# Designing a minibinder against a bacterial NifU family protein

The target is a bacterial NifU family protein of the SUF system, which assembles iron-sulfur clusters. Its binding site combines cysteine-bearing loops with helices that present aromatic, aliphatic and charged side chains.

Target sequence: MTAGKPAGIPEPQLDDLYQEIIFDHYRSPRNKGPMPDAMVSCQQDNPFCGDEITVELKVADGVVSDLMFDGRGCSISQASASMMTEELQGKPVDEALEFAAHFRGLMQGKDDDGEWDELGDLEALKGVTKFAVRVKCATLAWSTFAEAAGQASHDG

Starting binder, a helical protein of 82 residues: MSELELEVFRRVMRKLEDPEFKRKLARQYGGGEEGLKRMIRPIVKEVIEREPDVDPDEAMKEVLEHLSFDILVALRELEEER

Predicted structure:
């Protein structure tokens, strides 16, 4: 038996359920890996945290038909990327871009508690909003997706 | 956080990927916050040395607040690897 939380560490403002969701996505990331036949491949990095995220995707009939991420980074950036791929795969490109912009807005402090309740696993990242430097960790994959999806729409 | 505190933050984040650092972290947690401060103090000294306007103890506290979740994750990773 080991203690769950070390004494004396400032507790993050996340309840235990949200911590487990982030940990699950970090340890068992969804859709992480290369996409050799990707239509678009974009990479961005966050110099503050040292995160590097690559997003690769395909668009078929105006829908994000395949979506993968890869790279390295902190638990928050990796978990956010994992959640992103589950949320955006299968959406029409325009809807995926609107969702990404909406999520980035919520992370940047737009107050809308009702909208967090509708975001499933992504609600786990709500507590990150209180740490401005960590907001960049949580949004990196989403801005990379927006760049990639924008290129795919223009090329189509 | 100041630019210097952000640099400390970044270096500790990279150290959390190092299994040796994680194991030391787990051993030091019997010391609580003071144990954590001992772990990061060398990094703080490297980054903040010639900056007399920066209080090292406040910098360590600020950095640890921003890293508390990542520290928790690192410890959970060690538990799962056993």
């Amino acid at each position: 038996m080991t203690a769950g939380k070390p004494a004396g560490i400032p507790e993050p403002q996340l309840d235990d359920l949200y911590q487990e969701i982030i940990f699950d996505h970090y340890r068992s990331p969804r859709n992480k890996g290369p996409m050799p036949d990707a239509m678009v491949s974009c990479q961005q990095d966050n110099p503050f945290c040292g995160d590097e995220i690559t997003v690769e995707l395909k668009v078929a009939d105006g829908v994000v038909s395949d979506l993968m991420f890869d790279g390295r980074g902190c638990s928050i950036s990796q978990a956010s990327a994992s959640m992103m791929t589950e949320e955006l795969q299968g959406k029409p490109v325009d809807e995926a871009l609107e969702f990404a912009a909406h999520f980035r807005g919520l992370m940047q402090g737009k107050d809308d508690d009702g909208e967090w309740d509708e975001l499933g696993d992504l609600e786990a990242l709500k507590g990150v909003t209180k740490f401005a430097v960590r907001v960049k960790c949580a949004t990196l994959a989403w801005s990379t997706f927006a760049e990639a999806a924008g290129q795919a729409s223009h090329d189509g | 956080m100041s630019e210097l505190e952000l640099e400390v933050f970044r270096r500790v984040m990279r150290k959390l990927e190092d299994p040796e650092f994680k194991r030391k972290l787990a051993r030091q947690y019997g010391g609580g916050e003071e144990g954590l401060k001992r772990m990061i103090r060398p990094i703080v000294k490297e980054v903040i040395e010639r900056e007399p306007d920066v209080d090292p103890d406040e910098a360590m506290k600020e950095v640890l607040e921003h890293l508390s979740f990542d520290i928790l994750v690192a410890l959970r990773e060690l538990e799962e690897e056993r």

All structures and outcomes here are computed rather than measured, with each change in binding reflecting how a structure predictor rates that variant's interface. Every variant is made from, and compared with, the parent sequence, meaning the best design so far. Edits always refer to the binder.

## The contact faces of binder helices 1 and 4

What happens with S68A and V73I? In binder helix 4, Ser68 rests against target Pro10 and Pro12, and Val73 against target Phe23, Tyr26 and Ser75. Predicted binding is essentially unchanged, and the parent sequence stays. Ala68 keeps only target Pro12, while Ile73 has the same partners as valine, suggesting that its extra carbon finds little new surface.

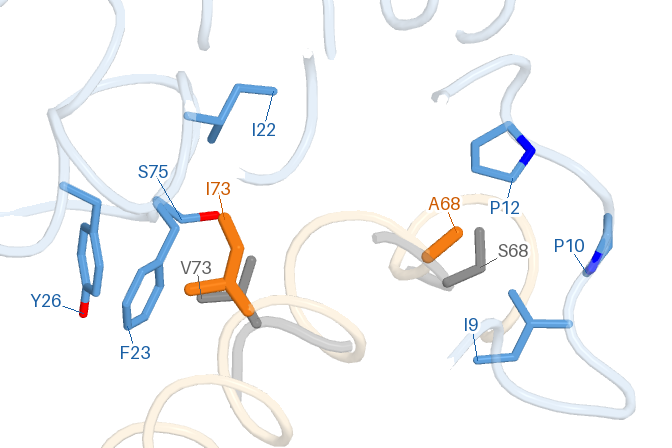
V73I and S68A near target Pro10, Pro12, Phe23, Tyr26 and Ser75, with old side chains gray, new ones orange and target residues blue. These views use one predicted model apiece and draw its polar contacts as dashes; the description keeps to bonds found in a majority of the models.

How do E17A and H66R fare? Binder Glu17 forms a salt bridge with target Arg72, while His66 lies against target Phe131 and Val133 and hydrogen bonds through its backbone to target Arg134. This variant scores below the parent sequence. It has no reliable modelled pose, so the lost charge pair and the longer, positive side chain at 66 are only possible causes.

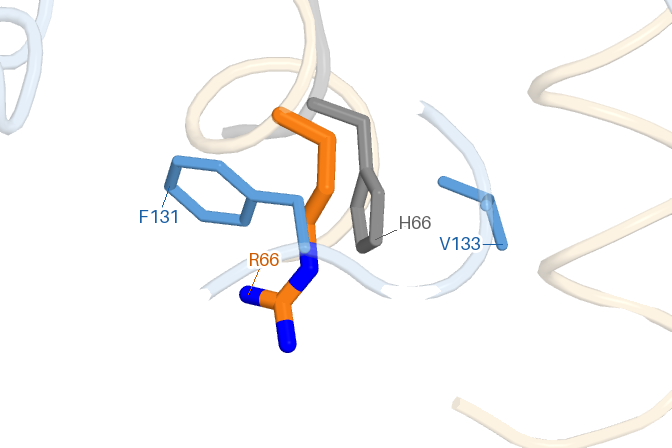
H66R beside target Phe131 and Val133.

What do D70N and E77K do? Binder Asp70 hydrogen bonds to target Ser75 and pairs with target Arg134, and Glu77 hydrogen bonds to target Tyr26. Predicted binding is greatly reduced, and the binder's placement is uncertain. Neutral asparagine cannot form the salt bridge, a plausible cause, although the charge reversal at 77 may contribute.

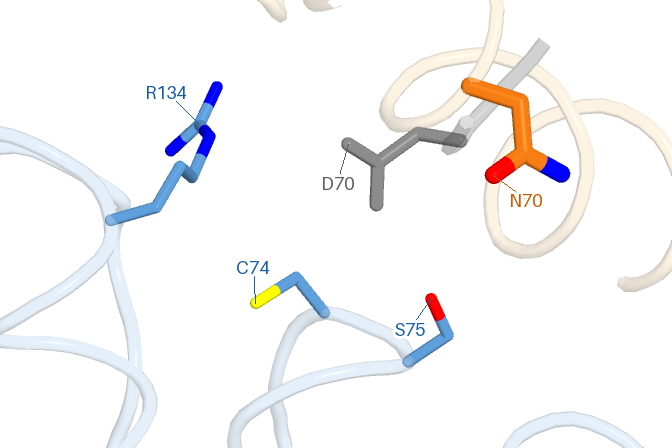
D70N with target Cys74, Ser75 and Arg134.

How does helix 1 respond to F9Y and R14G? Binder Phe9 sits against target Cys49 and Arg134, whereas Arg14 only grazes target Arg72. Predicted binding is reduced, with no dependable structure to inspect. The added hydroxyl may fit poorly against the target, or glycine may loosen the helix.

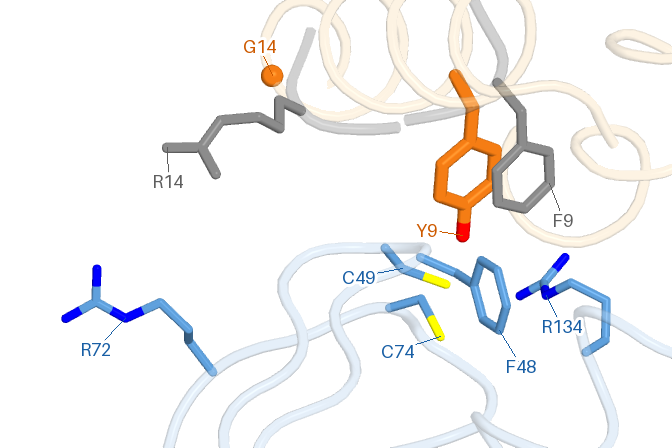
F9Y and R14G among target Phe48, Cys49, Arg72, Cys74 and Arg134.

## Binder helix 4 and the surface around target Ser75 and Ile76

What follows from Y29A and F69Y? Binder Tyr29, in helix 2, covers target Pro6 and Ile9, and Phe69 contacts target Pro12, Leu14, Gln19 and Ile22. Predicted binding is greatly improved, and both edits carry forward. Ala29 only brushes its old partners. Tyr69 leaves target Gln19, reaches target Ile76 and hydrogen bonds to the backbone of target Gly127 and Val128. Elsewhere, binder Arg14 gains a hydrogen bond to the target Pro47 backbone, and binder Lys22 replaces Glu77 at target Tyr26. The new seating may explain the gain, but neither edit is tested alone.

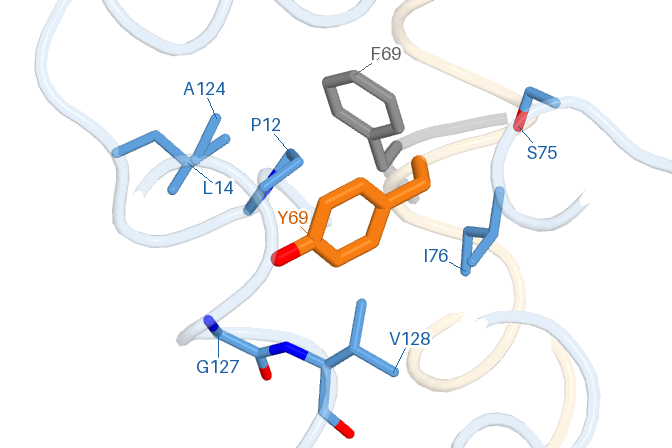
F69Y with target Pro12, Leu14, Ile76, Gly127 and Val128.

What is the effect of E17Q, D70E, L72F and L75K? Binder Glu17 pairs with target Arg72, Asp70 engages target Ser75 and Arg134, Leu72 meets target Pro12 and Gln19, and Leu75 skims target Ile9. The variant scores above the parent sequence and replaces it. Glu70 keeps aspartate's interactions and adds a hydrogen bond to the target Ser75 backbone, while Phe72 lies across target Gln19 and Glu20. Gln17 gives up the salt bridge, and Lys75 has no lasting contact. Glutamate's reach and the broad ring at 72 are the likeliest contributors.

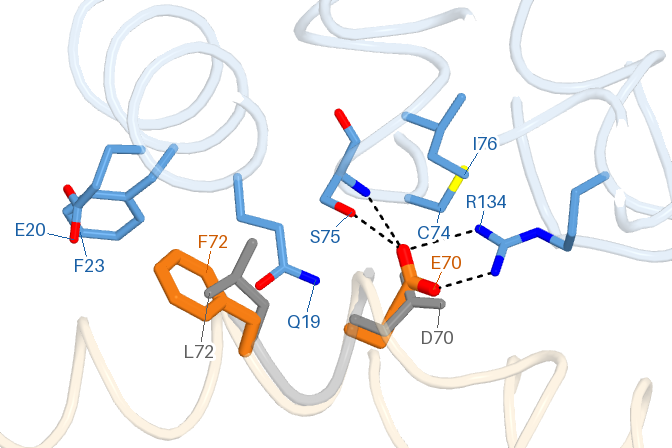
D70E and L72F near target Gln19, Glu20, Ser75 and Arg134.

Where do I48V, H66M, E70D and F72A lead? Binder Ile48, in helix 3, has no regular target partner. His66 meets target Phe131 and Val133, Glu70 holds target Ser75 and Arg134, and Phe72 covers target Gln19 and Glu20. Predicted binding is reduced. Met66 loses target Val133, Asp70 loses the bond to the target Ser75 backbone, Ala72 retains only target Gln19, and Val48 stays out of contact. Shorter side chains at 70 and 72 plausibly undo the previous gain.

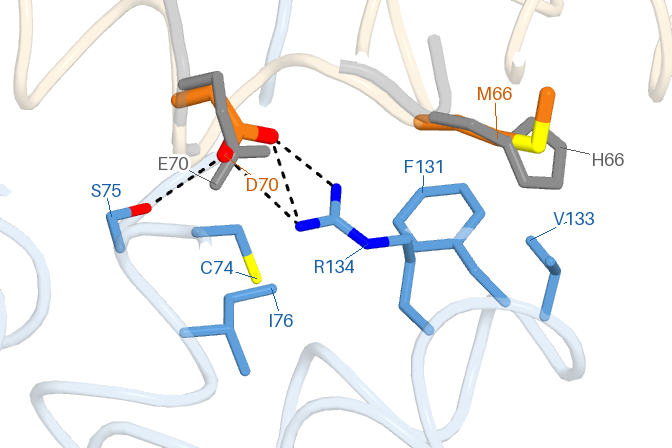
E70D and H66M beside target Ser75, Phe131, Val133 and Arg134.

## The target's cysteine loops and neighboring helices

What comes of F9A and R76L? Binder Phe9 contacts target Cys49, Val133 and Arg134, while Arg76 pairs with target Glu20 and leans on target Phe23. The variant scores far below the parent sequence and cannot be placed reliably. Removing both an aromatic ring and a salt bridge may weaken separate anchors at once.

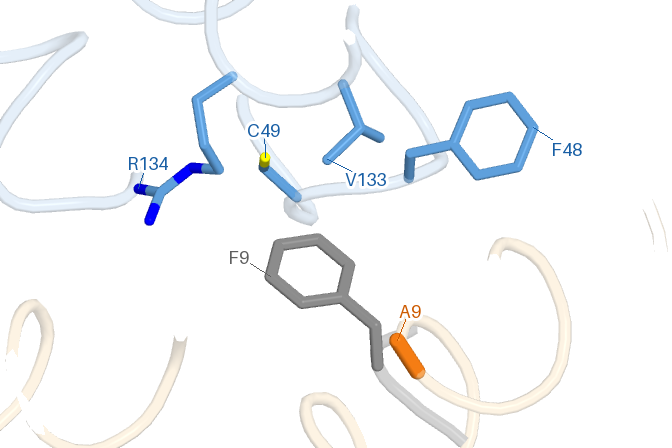
F9A, with the variant laid onto the earlier design's pose, near target Phe48, Cys49, Val133 and Arg134.

How does the site take E70F and V73T? Binder Glu70 bonds to target Ser75 and Arg134, and Val73 nestles against target Phe23, Tyr26 and Ser75. Predicted binding is sharply reduced, and no trustworthy pose emerges. Phenylalanine offers neither charge nor comparable hydrogen bonds, and threonine puts a hydroxyl on a largely nonpolar patch, so either could be responsible.

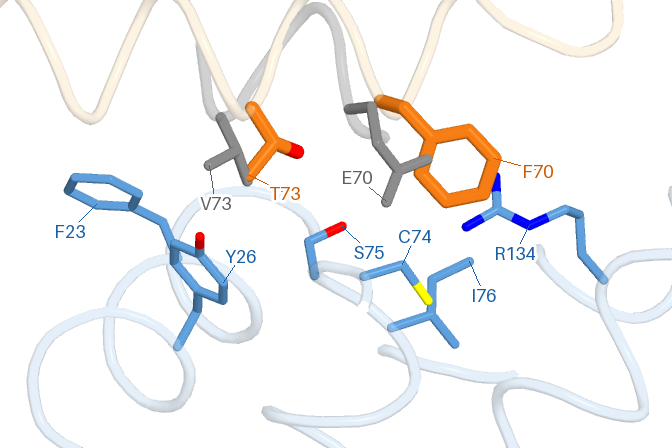
E70F and V73T, overlaid on the earlier design's pose, with target Phe23, Tyr26, Ser75 and Arg134.

What about L6F, M13V, F72L and E77P together? Binder Leu6 touches target Val133, Met13 touches target Cys49, Phe72 covers target Gln19 and Glu20, and Glu77 meets target Phe23 and Arg27. The combination scores far below the parent sequence, with its contacts unresolved. Proline lacks the backbone hydrogen a helix relies on and may distort helix 4, though the other edits cannot be cleared.

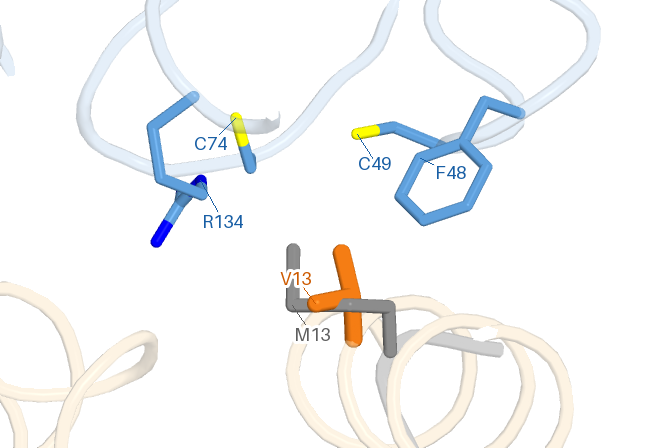
M13V among target Phe48, Cys49, Cys74 and Arg134.

What changes with F9P and R14K? Binder Phe9 rests on target Cys49, Val133 and Arg134, while Arg14 lightly contacts target Pro47 and Gly50. Predicted binding is greatly reduced. Pro9 reaches only target Val133, Lys14 grazes target Phe48, and binder Leu6 and Lys22 lose their contacts with target Val133 and Tyr26, respectively. Losing the ring and straining helix 1 probably shift the binder.

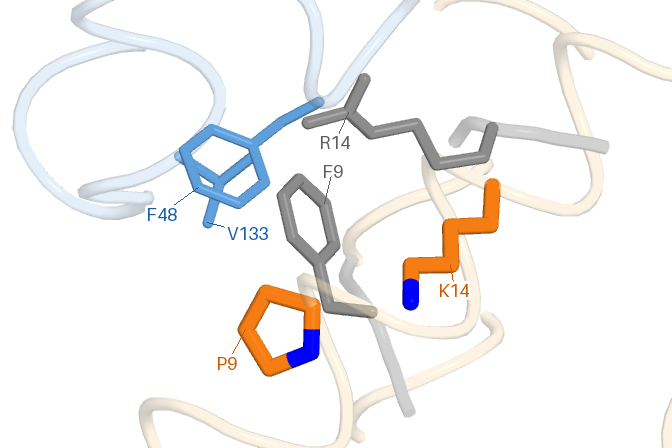
F9P and R14K near target Phe48 and Val133, with the old binder laid onto the new pose.

How do F9Q and R10Q compare? Binder Phe9 spans target Cys49, Val133 and Arg134, and Arg10 lies along target Phe48. This pair scores far below the parent sequence. Gln10 preserves the contact with target Phe48, but Gln9 hardly reaches target Val133 and Arg134. That points to the missing ring, whose flat nonpolar surface glutamine cannot supply.

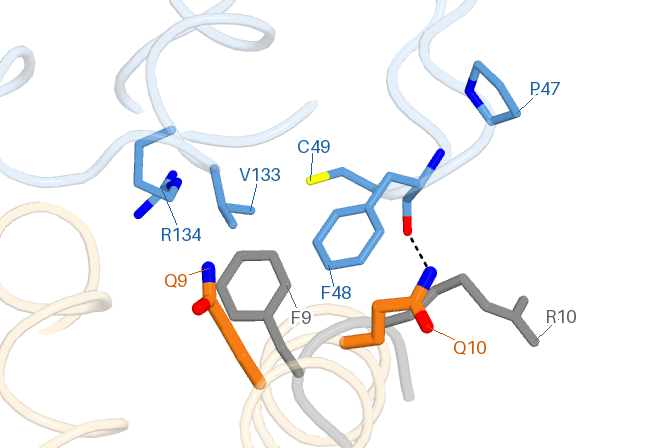
F9Q and R10Q with target Phe48, Cys49, Val133 and Arg134.

## The target's Ile22 and Ile76 patch and Cys49 loop

What results from Y69V and E70V? Binder Tyr69 contacts target Ile22, Ile76, Val128 and Phe131 and hydrogen bonds to the Val128 backbone, while Glu70 engages target Ser75 and Arg134. Predicted binding is strongly reduced, leaving no reliable pose. Earlier variants without an acid at 70 behave similarly, which makes E70V the stronger suspect.

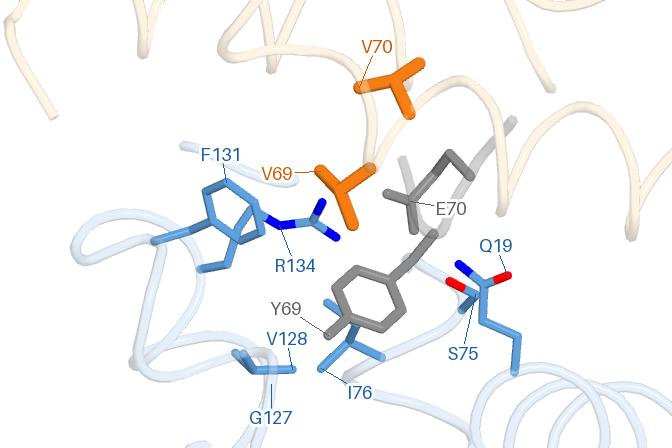
Y69V and E70V, overlaid on the earlier design's pose, beside target Ser75, Ile76, Val128 and Arg134.

How do K22M, Y69H, V73I and R76Y act together? Binder Lys22 hydrogen bonds to target Tyr26, Tyr69 stretches from target Ile22 to Val128, Val73 meets target Phe23, Tyr26 and Ser75, and Arg76 pairs with target Glu20. The variant scores far below the parent sequence. Met22 disengages, His69 contacts target Gln19, Ile22 and Ile76, and Ile73 loses target Ser75. Tyr76 trades the salt bridge for a hydrogen bond to target Arg27. Several losses probably add up, and histidine may be too polar for the target's isoleucines.

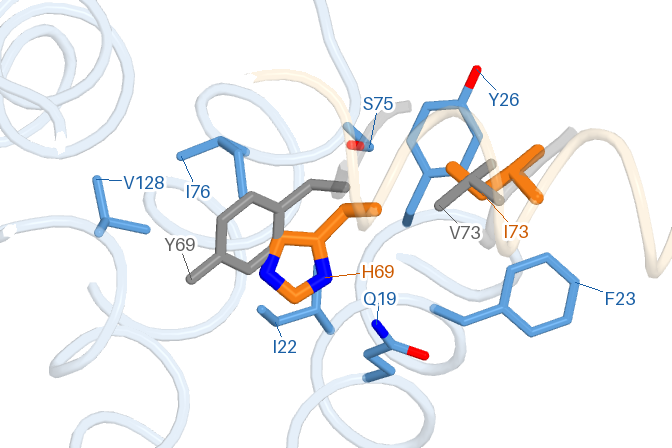
Y69H and V73I near target Ile22, Phe23, Tyr26, Ser75 and Ile76.

What do H66Q and Y69E bring? Binder His66 lies on target Phe131 and Val133, and Tyr69 on target Ile22, Ile76, Val128 and Phe131. Predicted binding is greatly reduced. Gln66 keeps histidine's contacts, whereas Glu69 sits against target Gln19, Ile22 and Ile76. Placing a charge against those isoleucines is likely costly, since they cannot replace the water it sheds.

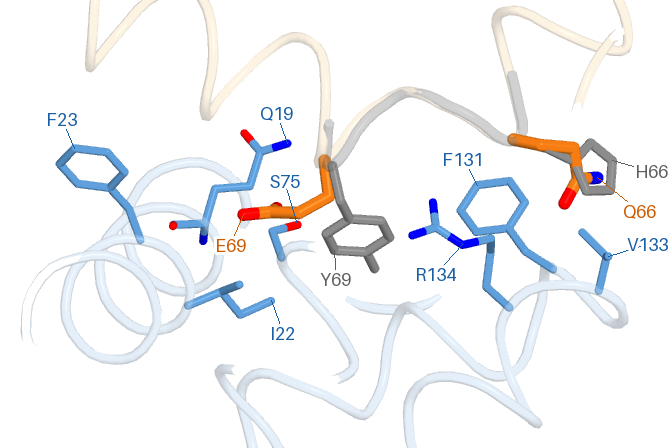
Y69E and H66Q with target Gln19, Ile22, Phe131 and Val133.

How does a variant with L16F, H66Q, Y69F and F72I fare? Binder Leu16 has no persistent target contact, His66 meets target Phe131 and Val133, Tyr69 bonds to the target Val128 backbone, and Phe72 covers target Gln19 and Glu20. It scores far below the parent sequence. Phe69 retains the packing without the hydrogen bond, Ile72 exchanges target Glu20 for Pro12, and contacts at 16 and 66 are unaltered. These differences do not clearly explain so large a drop.

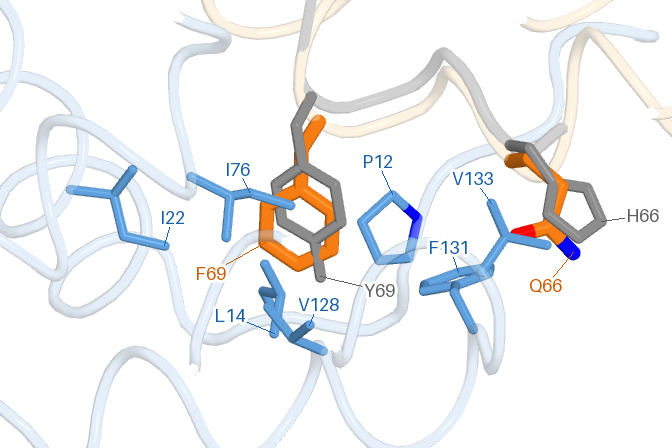
Y69F and H66Q among target Ile22, Ile76, Val128, Phe131 and Val133.

What happens with M13L and R76E? Binder Met13 touches target Cys49, and Arg76 engages target Glu20 and Phe23. Predicted binding is reduced. Leu13 keeps its partner and adds target Arg134, while Glu76 retains only target Phe23. Binder Tyr69 also loses its bond to target Val128. Replacing a salt bridge with two nearby negative charges is a likely cause.

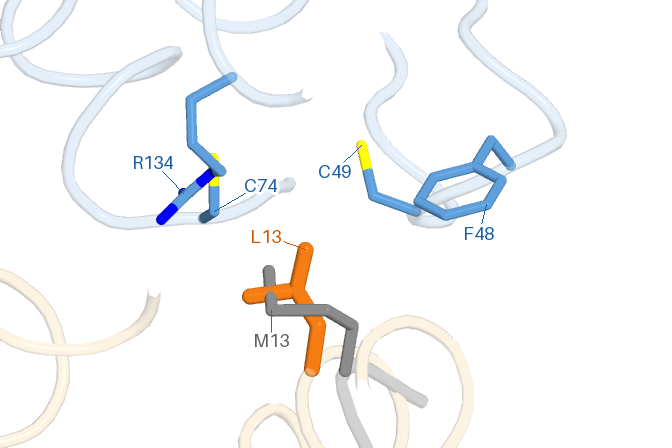
M13L beside target Phe48, Cys49, Cys74 and Arg134.

What follows from M13I and Y69V? Binder Met13 rests on target Cys49, and Tyr69 contacts target Ile22, Ile76, Val128 and Phe131. Predicted binding is improved, and both edits are kept. Ile13 touches both target Cys49 and Cys74, and Val69 retains target Ile22 and Ile76 without any hydrogen bond. Binder Leu6 and Phe9 gain contact with target Phe48, and binder Arg14 bonds to its backbone. A closer fit of helix 1 may account for the gain. Tyrosine at 69 is dispensable in this setting, which strengthens the case against E70V earlier.

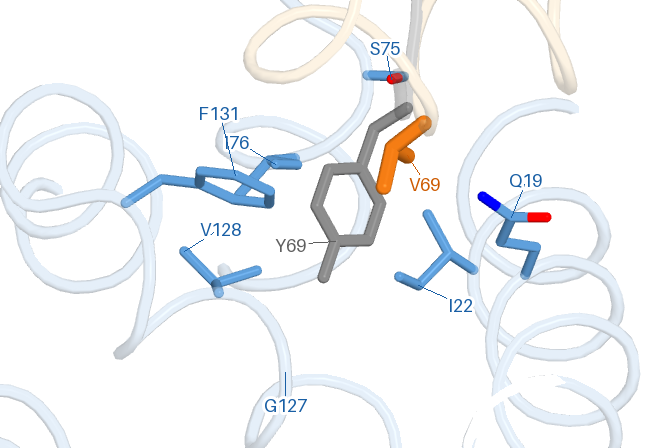
Y69V with target Ile22, Ile76, Val128 and Phe131.

## The whole interface

The best design is the variant with M13I and Y69V, and it scores far above the start. Relative to the starting binder, it carries M13I, E17Q, Y29A, F69V, D70E, L72F and L75K.

Final sequence: MSELELEVFRRVIRKLQDPEFKRKLARQAGGGEEGLKRMIRPIVKEVIEREPDVDPDEAMKEVLEHLSVEIFVAKRELEEER

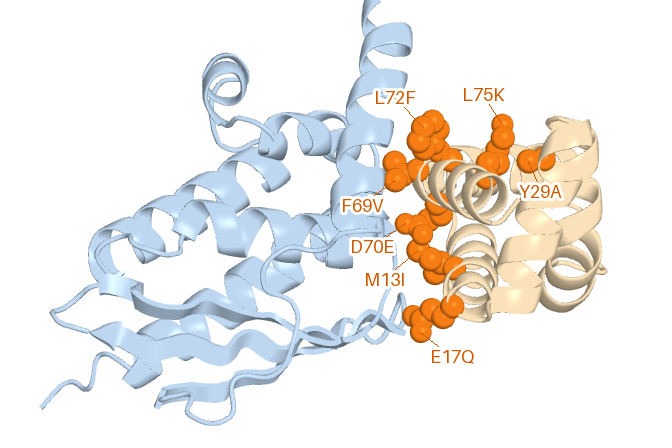
The final complex, with the target pale blue, the binder pale orange and side chains that differ from the start as orange spheres.

Every variant combines edits, so preferences at single positions are inferences. On binder helix 1, the predictions favor phenylalanine at 9, flanked by nonpolar Leu6 and Ile13, to cover target Phe48, Cys49, Cys74 and Val133. Binder Arg14 and Gln17 add hydrogen bonds to the target backbone from Pro47 to Gly50, and Lys22 in helix 2 reaches target Tyr26.

On helix 4, they favor an acid at 70, preferably glutamate, for target Ser75 and Arg134, and arginine at 76 for target Glu20. Binder His66 meets target Phe131, Phe72 covers target Gln19 and Glu20, Val73 fits against target Phe23 and Tyr26, and Glu80 pairs with target Arg27. Position 69 is best served by packing against target Ile22 and Ile76, with either tyrosine or, alongside Ile13, valine.

The predictions argue against replacing binder Phe9 or His66, removing the charge at 70 or 76, placing glutamate or histidine at 69, and putting proline into either contact helix.